# Designing a minibinder against a bacterial MnmC-like methyltransferase domain-containing protein

Target sequence: MKNEEFFAGPKVEVRLTRDGSATLYVPALNEQYHSRHGARQESEFVYLQAGLAPLLAVGAGQRGRPPVRLLEVGLGTGLNALLTLHHAQQAGAAVAYDALETLPLPAAVVAALAPEWEAQPGEAGRWFRALHAAPWGEAHPLAPEFCLTKLHQPLQEAALPTAHYDLIYFDAFAPEKQPELWEEAIFRQLYNAAAPGAALVSYCAQGQFRRNLRAAGWLTEKLPGPPGKREMTRARKQPAD

Starting minibinder: MKIIVDIPEEEAKKKTLEDFIFLAGLLIAAVKKRIGDENINVVFGISKIVKNGKEYTRIEAMPEEEYERLLR

The two are predicted to dock like this:
């Protein structure tokens, strides 16, 4: 398979062959990466500031209170989890972090990505390696107040607890890539797993996404997006009466 | 500057094309981050190699300019 736009500006062109070896030059992969994994700035703005920070501000997870119960759809490289660990630790808050993922990173890939994390101050490199080395299917403390449970299964098949999560990071691949994860039934499953008053945050601002959330019972908000983006979505489950 | 990852063949053979496309995105982003330029073109390659009698699937990413030097 040959690239369509080999020398087009900032794009990556595809050079994949069917015979099992290739140079791959993939514009769609560059766009796919940006929409799923986001830059650190996007993660800080969408997931940490709009999602976690309001909980920390009212003292959630502090000593004497239950940990913040958080579900992430799409662990990926662990960026959101590690940022959540950092912010929770700064606030002295405990977090129980459940992450769904179907594509674990190979150890060699983790090793290749680790230098960027190791170059950062503090414990980021150690947390990055420990996150990816943690066993699947069981609660694993990464830090005294941060407990990670990695769940190796697709969301559609997960048996999530009822009324349990205070916060949901919905960071799945874009609807064009994984349309099955963006249907009303998925958001109803998440709604049932969410505690009263819980929030769901996502980079996605598409109207159909918001309509599917509302059809599943969520109260949606349009929020300003990070620099370079106009909007993001936060949704809320009605508090208990 | 390039990133090279050698995945043991016993692990690599369990992966689909879509799995490798996902891994490509991660390496491409890492190259851009290390260079400090999100707008450069990055080339991703898949090949097979043997090290000490053991087979690996090699995945690698590098700036397009560096790749073109290797062709010449």
């Amino acid at each position: 398979m040959k690239n369509e736009e080999f020398f087009a500006g900032p794009k990556v062109e595809v050079r994949l062959t069917r015979d099992g070896s290739a140079t791959l030059y993939v514009p769609a992969l560059n766009e796919q990466y940006h929409s799923r994994h986001g830059a650190r700035q996007e993660s800080e703005f969408v997931y940490l500031q709009a999602g976690l920070a309001p909980l920390l501000a009212v003292g959630a997870g502090q000593r004497g209170r239950p940990p913040v119960r958080l579900l992430e759809v799409g662990l990926g490289t662990g960026l959101n989890a590690l940022l959540t660990l950092h912010h929770a630790q700064q606030a002295g808050a405990a977090v129980a972090y459940d992450a769904l993922e179907t594509l674990p990173l190979p150890a060699a890939v983790v090793a290749a990505l680790a230098p960027e994390w190791e170059a950062q101050p503090g414990e980021a490199g150690r947390w990055f390696r420990a996150l990816h080395a943690a066993p699947w299917g069981e609660a694993h403390p990464l830090a005294p107040e941060f407990c990670l449970t990695k769940l190796h299964q697709p969301l559609q098949e997960a048996a999530l607890p009822t009324a349990h999560y205070d916060l949901i990071y919905f960071d799945a691949f874009a609807p064009e890539k994984q349309p099955e994860l963006w249907e009303e039934a998925i958001f109803r499953q998440l709604y049932n797993a969410a505690a009263p008053g819980a929030a769901l945050v996502s980079y996605c601002a598409q109207g159909q996404f918001r309509r599917n959330l509302r059809a599943a019972g969520w109260l949606t908000e349009k929020l300003p997006g990070p620099p370079g983006k106009r909007e993001m979505t936060r949704a809320r489950k009605q508090p208990a009466d | 500057m390039k990133i090279i990852v050698d995945i043991p063949e016993e692990e690599a053979k369990k992966k689909t094309l879509e799995d490798f496309i996902f891994l490509a995105g991660l390496l491409i982003a890492a190259v851009k981050k290390r260079i400090g330029d999100e707008n450069i073109n990055v080339v991703f390659g898949i090949s097979k190699i043997v090290k000490n009698g053991k087979e690996y699937t090699r995945i690698e990413a590098m700036p397009e300019e560096e790749y073109e030097r290797l062709l010449r």

All structures and binding effects here were computed with a model, and none were measured.

## Helix 2 and the neighboring strands

The modeled complex suggested that L to F at position 23, with A to D at position 29, tightened binding greatly. The starting binder could not be placed reliably, but now its F23 lay against target L103, L105, P106 and V109, while D29 made no lasting contact. A broad ring on that hydrophobic patch was the likelier cause, though neither mutation was tested alone. This mutant became the current lead.

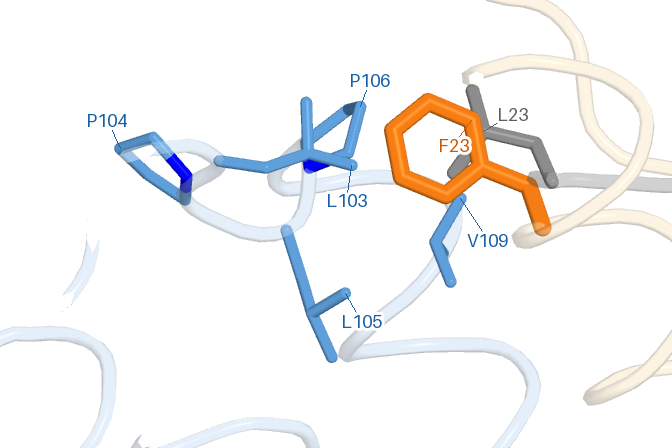
L to F at binder position 23 beside target L103, P104, L105, P106 and V109, with the old side chain gray, the new one orange and target residues blue. Throughout, dashed lines are the polar contacts of just the one model drawn; only those that persist from model to model count as bonds in the text.

Binding-wise, the mutant with V to A at position 5 and A to G at position 30 was predicted to be impaired, and was dropped. Binder A5 still met target A108 and V109, but with less side chain. G30 lost a light contact with target L113, and binder K33 and R34 came off target E116. Glycine may also have loosened helix 2.

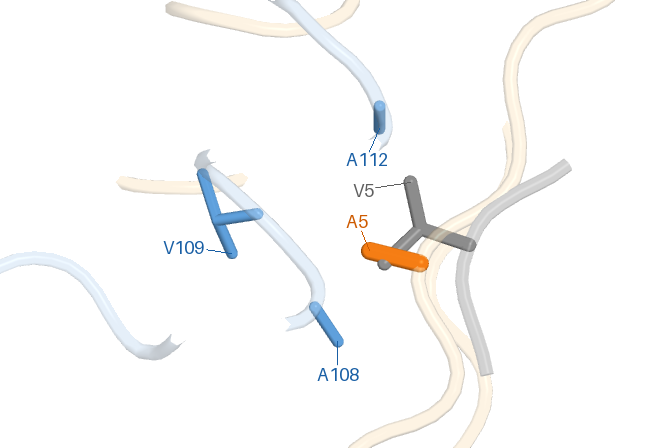
V to A at binder position 5, near target A108, V109 and A112.

If you made L to M at position 27 and V to I at position 43, predicted binding went down sharply, so neither was kept. Binder L27 had grazed target A112 and L113, which M27 no longer did, while I43 rested on target Y25 just as valine had. So small a contact change did not explain the size of the loss.

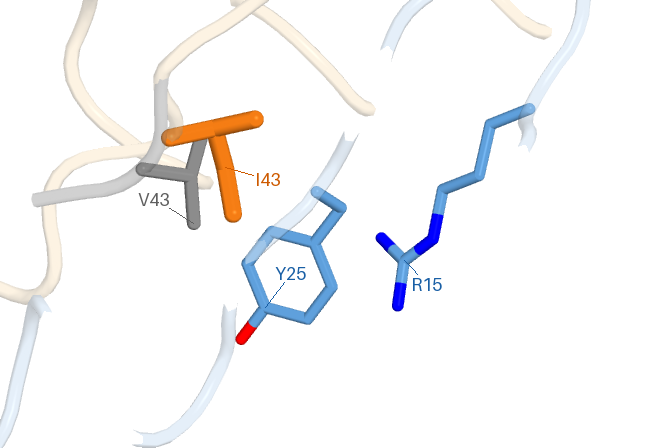
V to I at binder position 43, near target R15 and Y25.

Per the model, binding moved upward after F to Y at position 22, N to D at 52, E to K at 64 and R to Q at 72. Binder Y22 kept the ring contact with target L103 and F173, and D52 stayed out of the interface. K64 gave up a faint contact with target Y25, Q72 brushed target R18, and binder V42 lost a backbone hydrogen bond to target N30. Nothing here clearly accounted for the gain, but all four mutations entered the current lead.

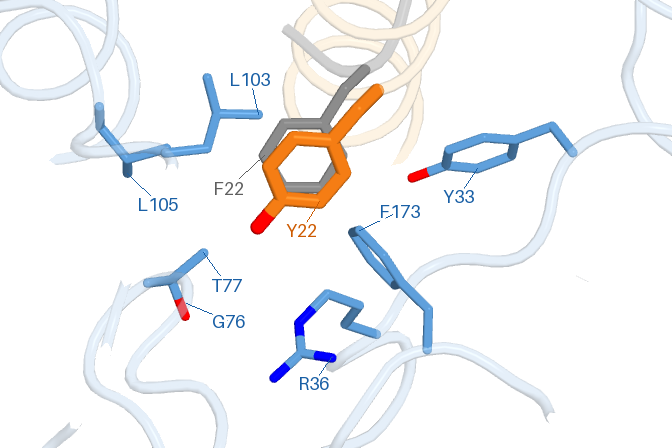
F to Y at binder position 22, with target Y33, L103, L105 and F173 among its neighbors.

The computed outcome of L to S at position 27 with L to Y at position 70 was a badly destabilized complex. Binder L27 had lightly touched target A112 and L113, and L70 target R18, but this mutant could not be docked reliably and was discarded. Both replacements of L27 had now accompanied large losses. Its branched hydrophobic shape may have supported the binder's own packing, although a second mutation was present each time.

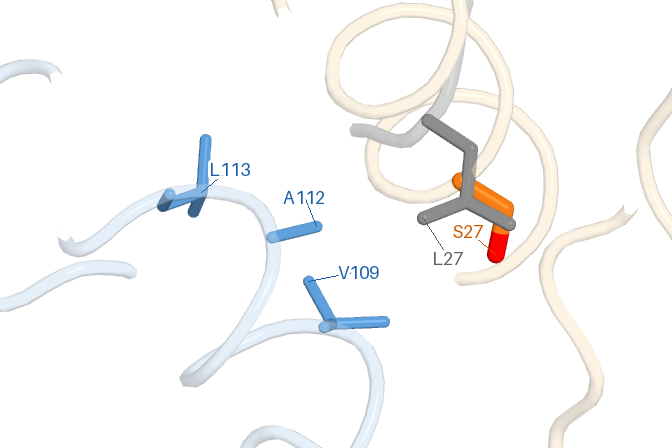
L to S at binder position 27, near target V109, A112 and L113.

## Binder loop residue 15 and the face of helix 2

The modeled complex suggested that K to Y at position 15, with K to R at position 33, tightened binding. Binder K15 had only skimmed target L103 and P106, whereas Y15 settled against both and hydrogen bonded to the backbone of target P104. Tyrosine offers a flat surface and a polar tip, which seemed to suit this loop. Binder E11 also gained a hydrogen bond to the target A107 backbone, and R33 took over the salt bridge to target E116 from R34. Both mutations joined the current lead.

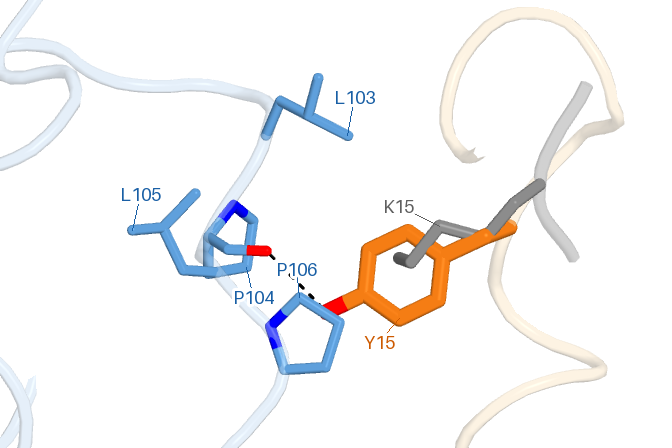
K to Y at binder position 15, beside target L103, P104, L105 and P106.

Binding-wise, the mutant with L to I at position 26, A to L at 30, R to K at 33 and Y to A at 67 was predicted to be about unchanged. Binder I26 kept target T77 and L113 while trading L105 for V109, and L30 leaned on target A112 and E116. The E116 salt bridge passed back to binder R34, hinting that either arginine could serve. A67 lost the tyrosine's contacts with target E13 and Y25. Gains and losses may have canceled, and the current lead stayed.

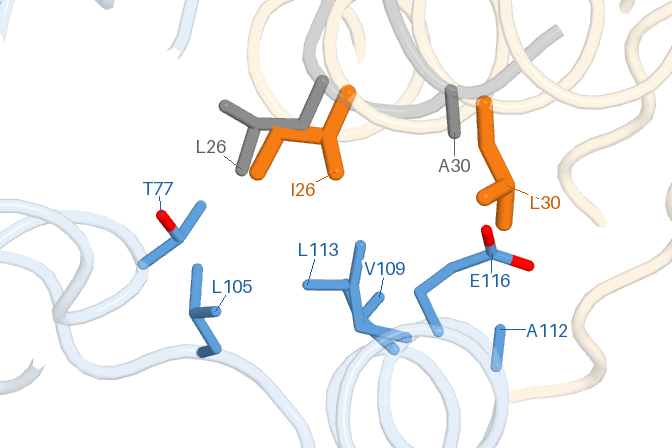
L to I at binder position 26 and A to L at 30, near target T77, L105, V109, A112, L113 and E116.

If you made I to W at position 21 and L to W at position 26, modeled binding fell steeply, and the mutant was rejected. Binder W21 reached target P10, V12, V26 and Y33, where isoleucine had made no consistent contact. W26 kept target T77 and L105 and added G76 but lost L113, and binder F44 left target L29. The large rings probably disturbed the fit despite their new contacts.

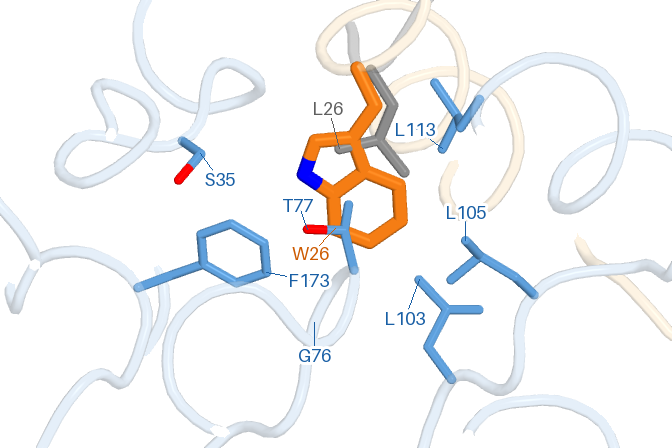
L to W at binder position 26, near target G76, T77, L105 and L113.

## The binder's strands and helix 3

Per the model, binding moved far downward after V to H at position 5 and E to D at position 60. Binder V5 had sat on target A108 and V109, and E60 had hydrogen bonded to target T23. The mutant had no dependable binding mode and was set aside. Histidine may have been too bulky and polar for that patch, or aspartate too short to reach T23.

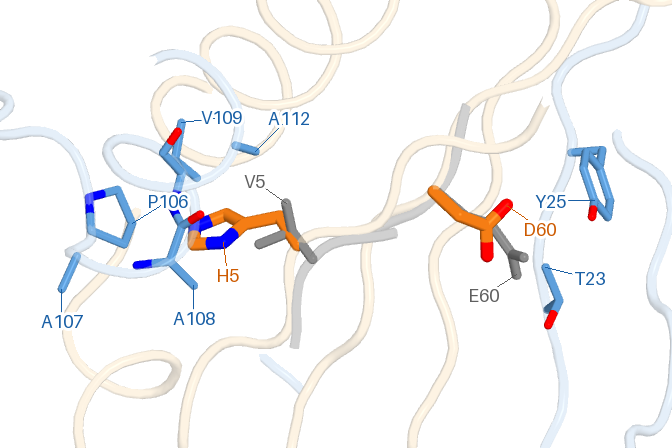
V to H at binder position 5 and E to D at 60, laid onto the earlier design's pose near target T23, A108 and V109.

The predicted outcome of N to S at position 41 with Y to V at position 67 was an essentially unchanged complex, so neither was adopted. Binder S41 lost a faint contact with target N30, which V43 picked up. V67 gave up the hydrogen bond to target E13 and the contact with Y25. For a second time, the tyrosine appeared dispensable.

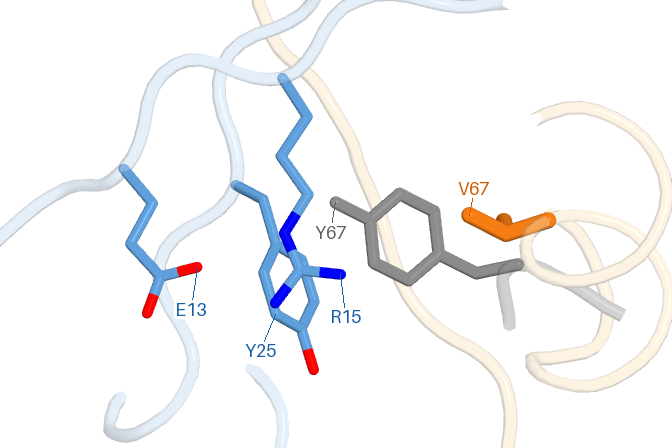
Y to V at binder position 67, near target E13, R15 and Y25.

The modeled complex suggested that I to L at both positions 46 and 49 did not appreciably change binding, and the current lead stood. Binder L46 kept the backbone-to-backbone hydrogen bond with target L24, as a similar side chain should allow. L49 still grazed target S21, though no longer D19.

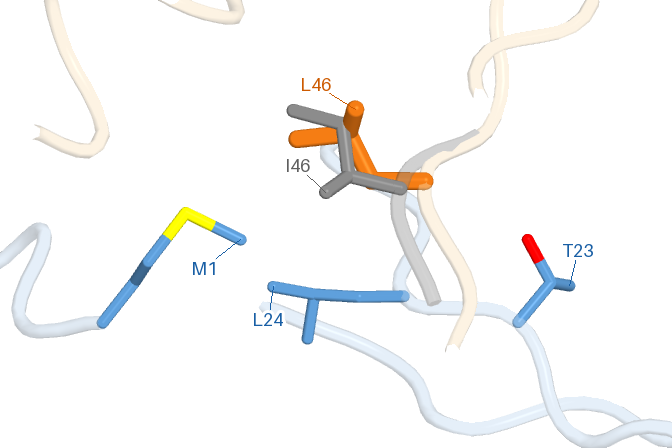
I to L at binder position 46, near target M1, T23 and L24.

## Around the target's P106 loop and the rim

Binding-wise, the mutant with I to L at position 7, Y to K at 15, R to H at 34 and Y to H at 67 was predicted to be impaired, and was not kept. Binder L7 still met target P106, but K15 only skimmed the loop and lost the bond to target P104. The pose shifted, and the backbone bonds to target A107 and A112, from binder E11 and R34, disappeared. H67 left the interface too. Since other replacements at 67 had been tolerated, Y15 and R34 were the likelier losses.

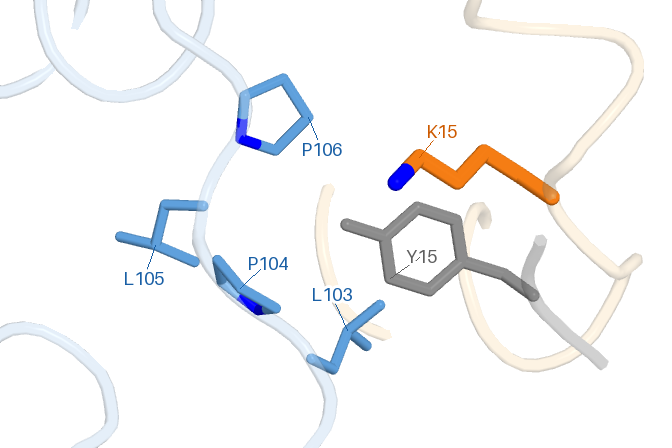
Y to K at binder position 15, beside target L103, P104, L105 and P106.

If you made G to V at position 25 and V to F at position 50, predicted binding stayed about put, as did the current lead. Binder G25 had just reached target Y33, while V25 covered L29, Y33 and H37. F50 lost a slight contact with target D19. The pose moved, adding a salt bridge from binder E18 to target K177 but breaking the backbone bond between binder I46 and target L24, apparently an even trade.

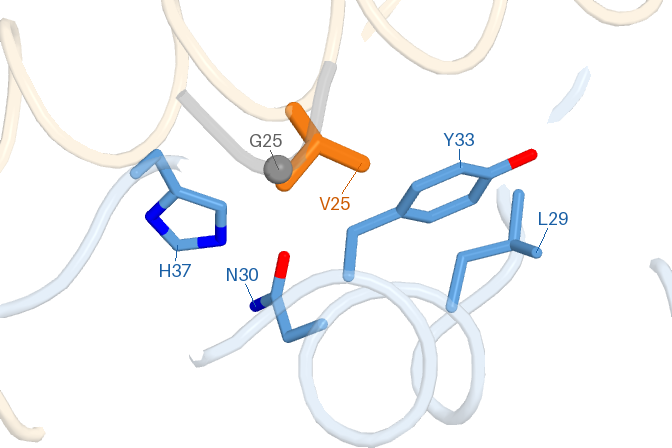
G to V at binder position 25, near target L29, N30, Y33 and H37.

Per the model, binding moved steeply downward after I to A at position 7, Y to E at 15, K to R at 64 and L to F at 71, so none was retained. Binder A7 and E11 lost target P106, E11 also lost its bond to A107, and E15 merely brushed L103. In the shifted pose, binder R64 hydrogen bonded to target Y25 and N30, and F71 spread from target R15 onto L16, T17 and T23. Those additions apparently could not make up for uncovering the P106 loop.

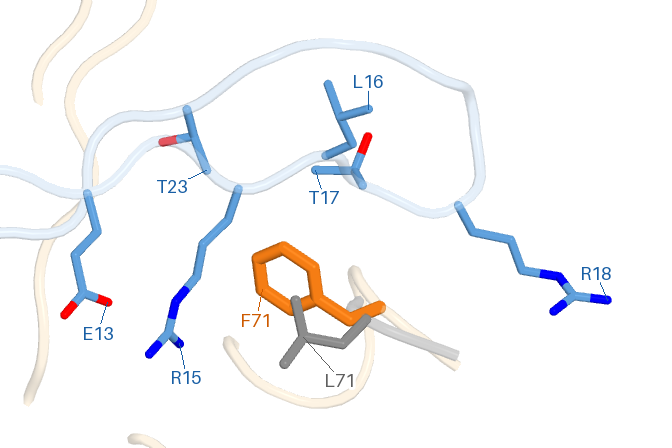
L to F at binder position 71, near target R15, L16, T17 and T23.

The computed outcome of E to Q at position 9 with N to H at position 39 was a complex of about the same stability, and neither was carried forward. Neither binder position held a contact before or after, which likely explained the tolerance, although binder V43 did gain target N30.

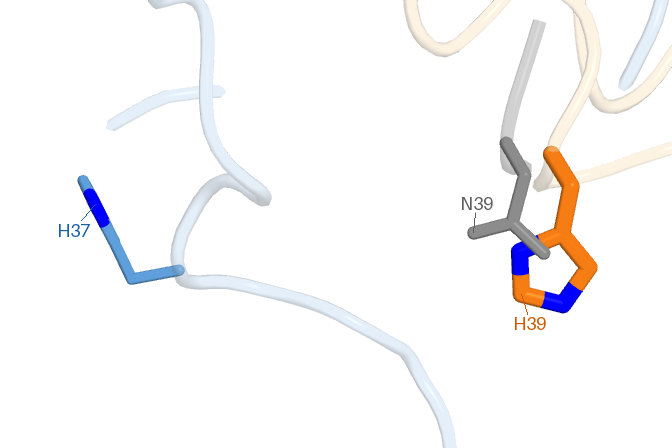
N to H at binder position 39, with target H37 shown.

## The final complex

The best design overall was the sixth mutant, with a confidently modeled interface and far better predicted binding than the start. It carried Y15, Y22, F23, D29, R33, D52, K64 and Q72.

Final sequence: MKIIVDIPEEEAKKYTLEDFIYFAGLLIDAVKRRIGDENINVVFGISKIVKDGKEYTRIEAMPKEEYERLLQ

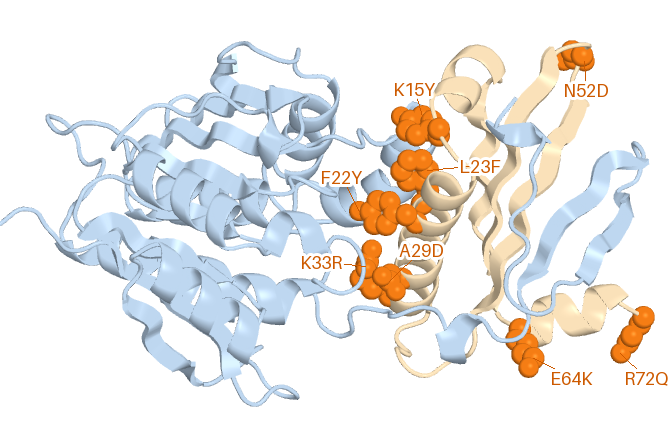
The whole final complex, with the target pale blue, the binder pale orange and side chains that differ from the start as orange spheres.

## What the target wanted

The predictions favored close hydrophobic cover of target L103, L105, P106, A108, V109 and L113. On the binder, that meant aromatic rings at 22 and 23, tyrosine at 15 to reach the P104 backbone, and medium aliphatic side chains at 5, 7, 26 and 27. They also favored an arginine at 33 or 34 near target E116. Binder strand 2 ran along target S21 to V26 with backbone hydrogen bonds, and E60 bonded to target T23 nearby. Binder positions 9, 39, 41, 49 and 67 appeared more forgiving.

The changes to avoid, by prediction, were charged residues at 15, alanine at 5 or 7, glycine at 30, tryptophan at 21 and 26, replacing L27, and histidine at 5 with aspartate at 60. Every mutant combined several mutations, so these individual assignments remained inferences.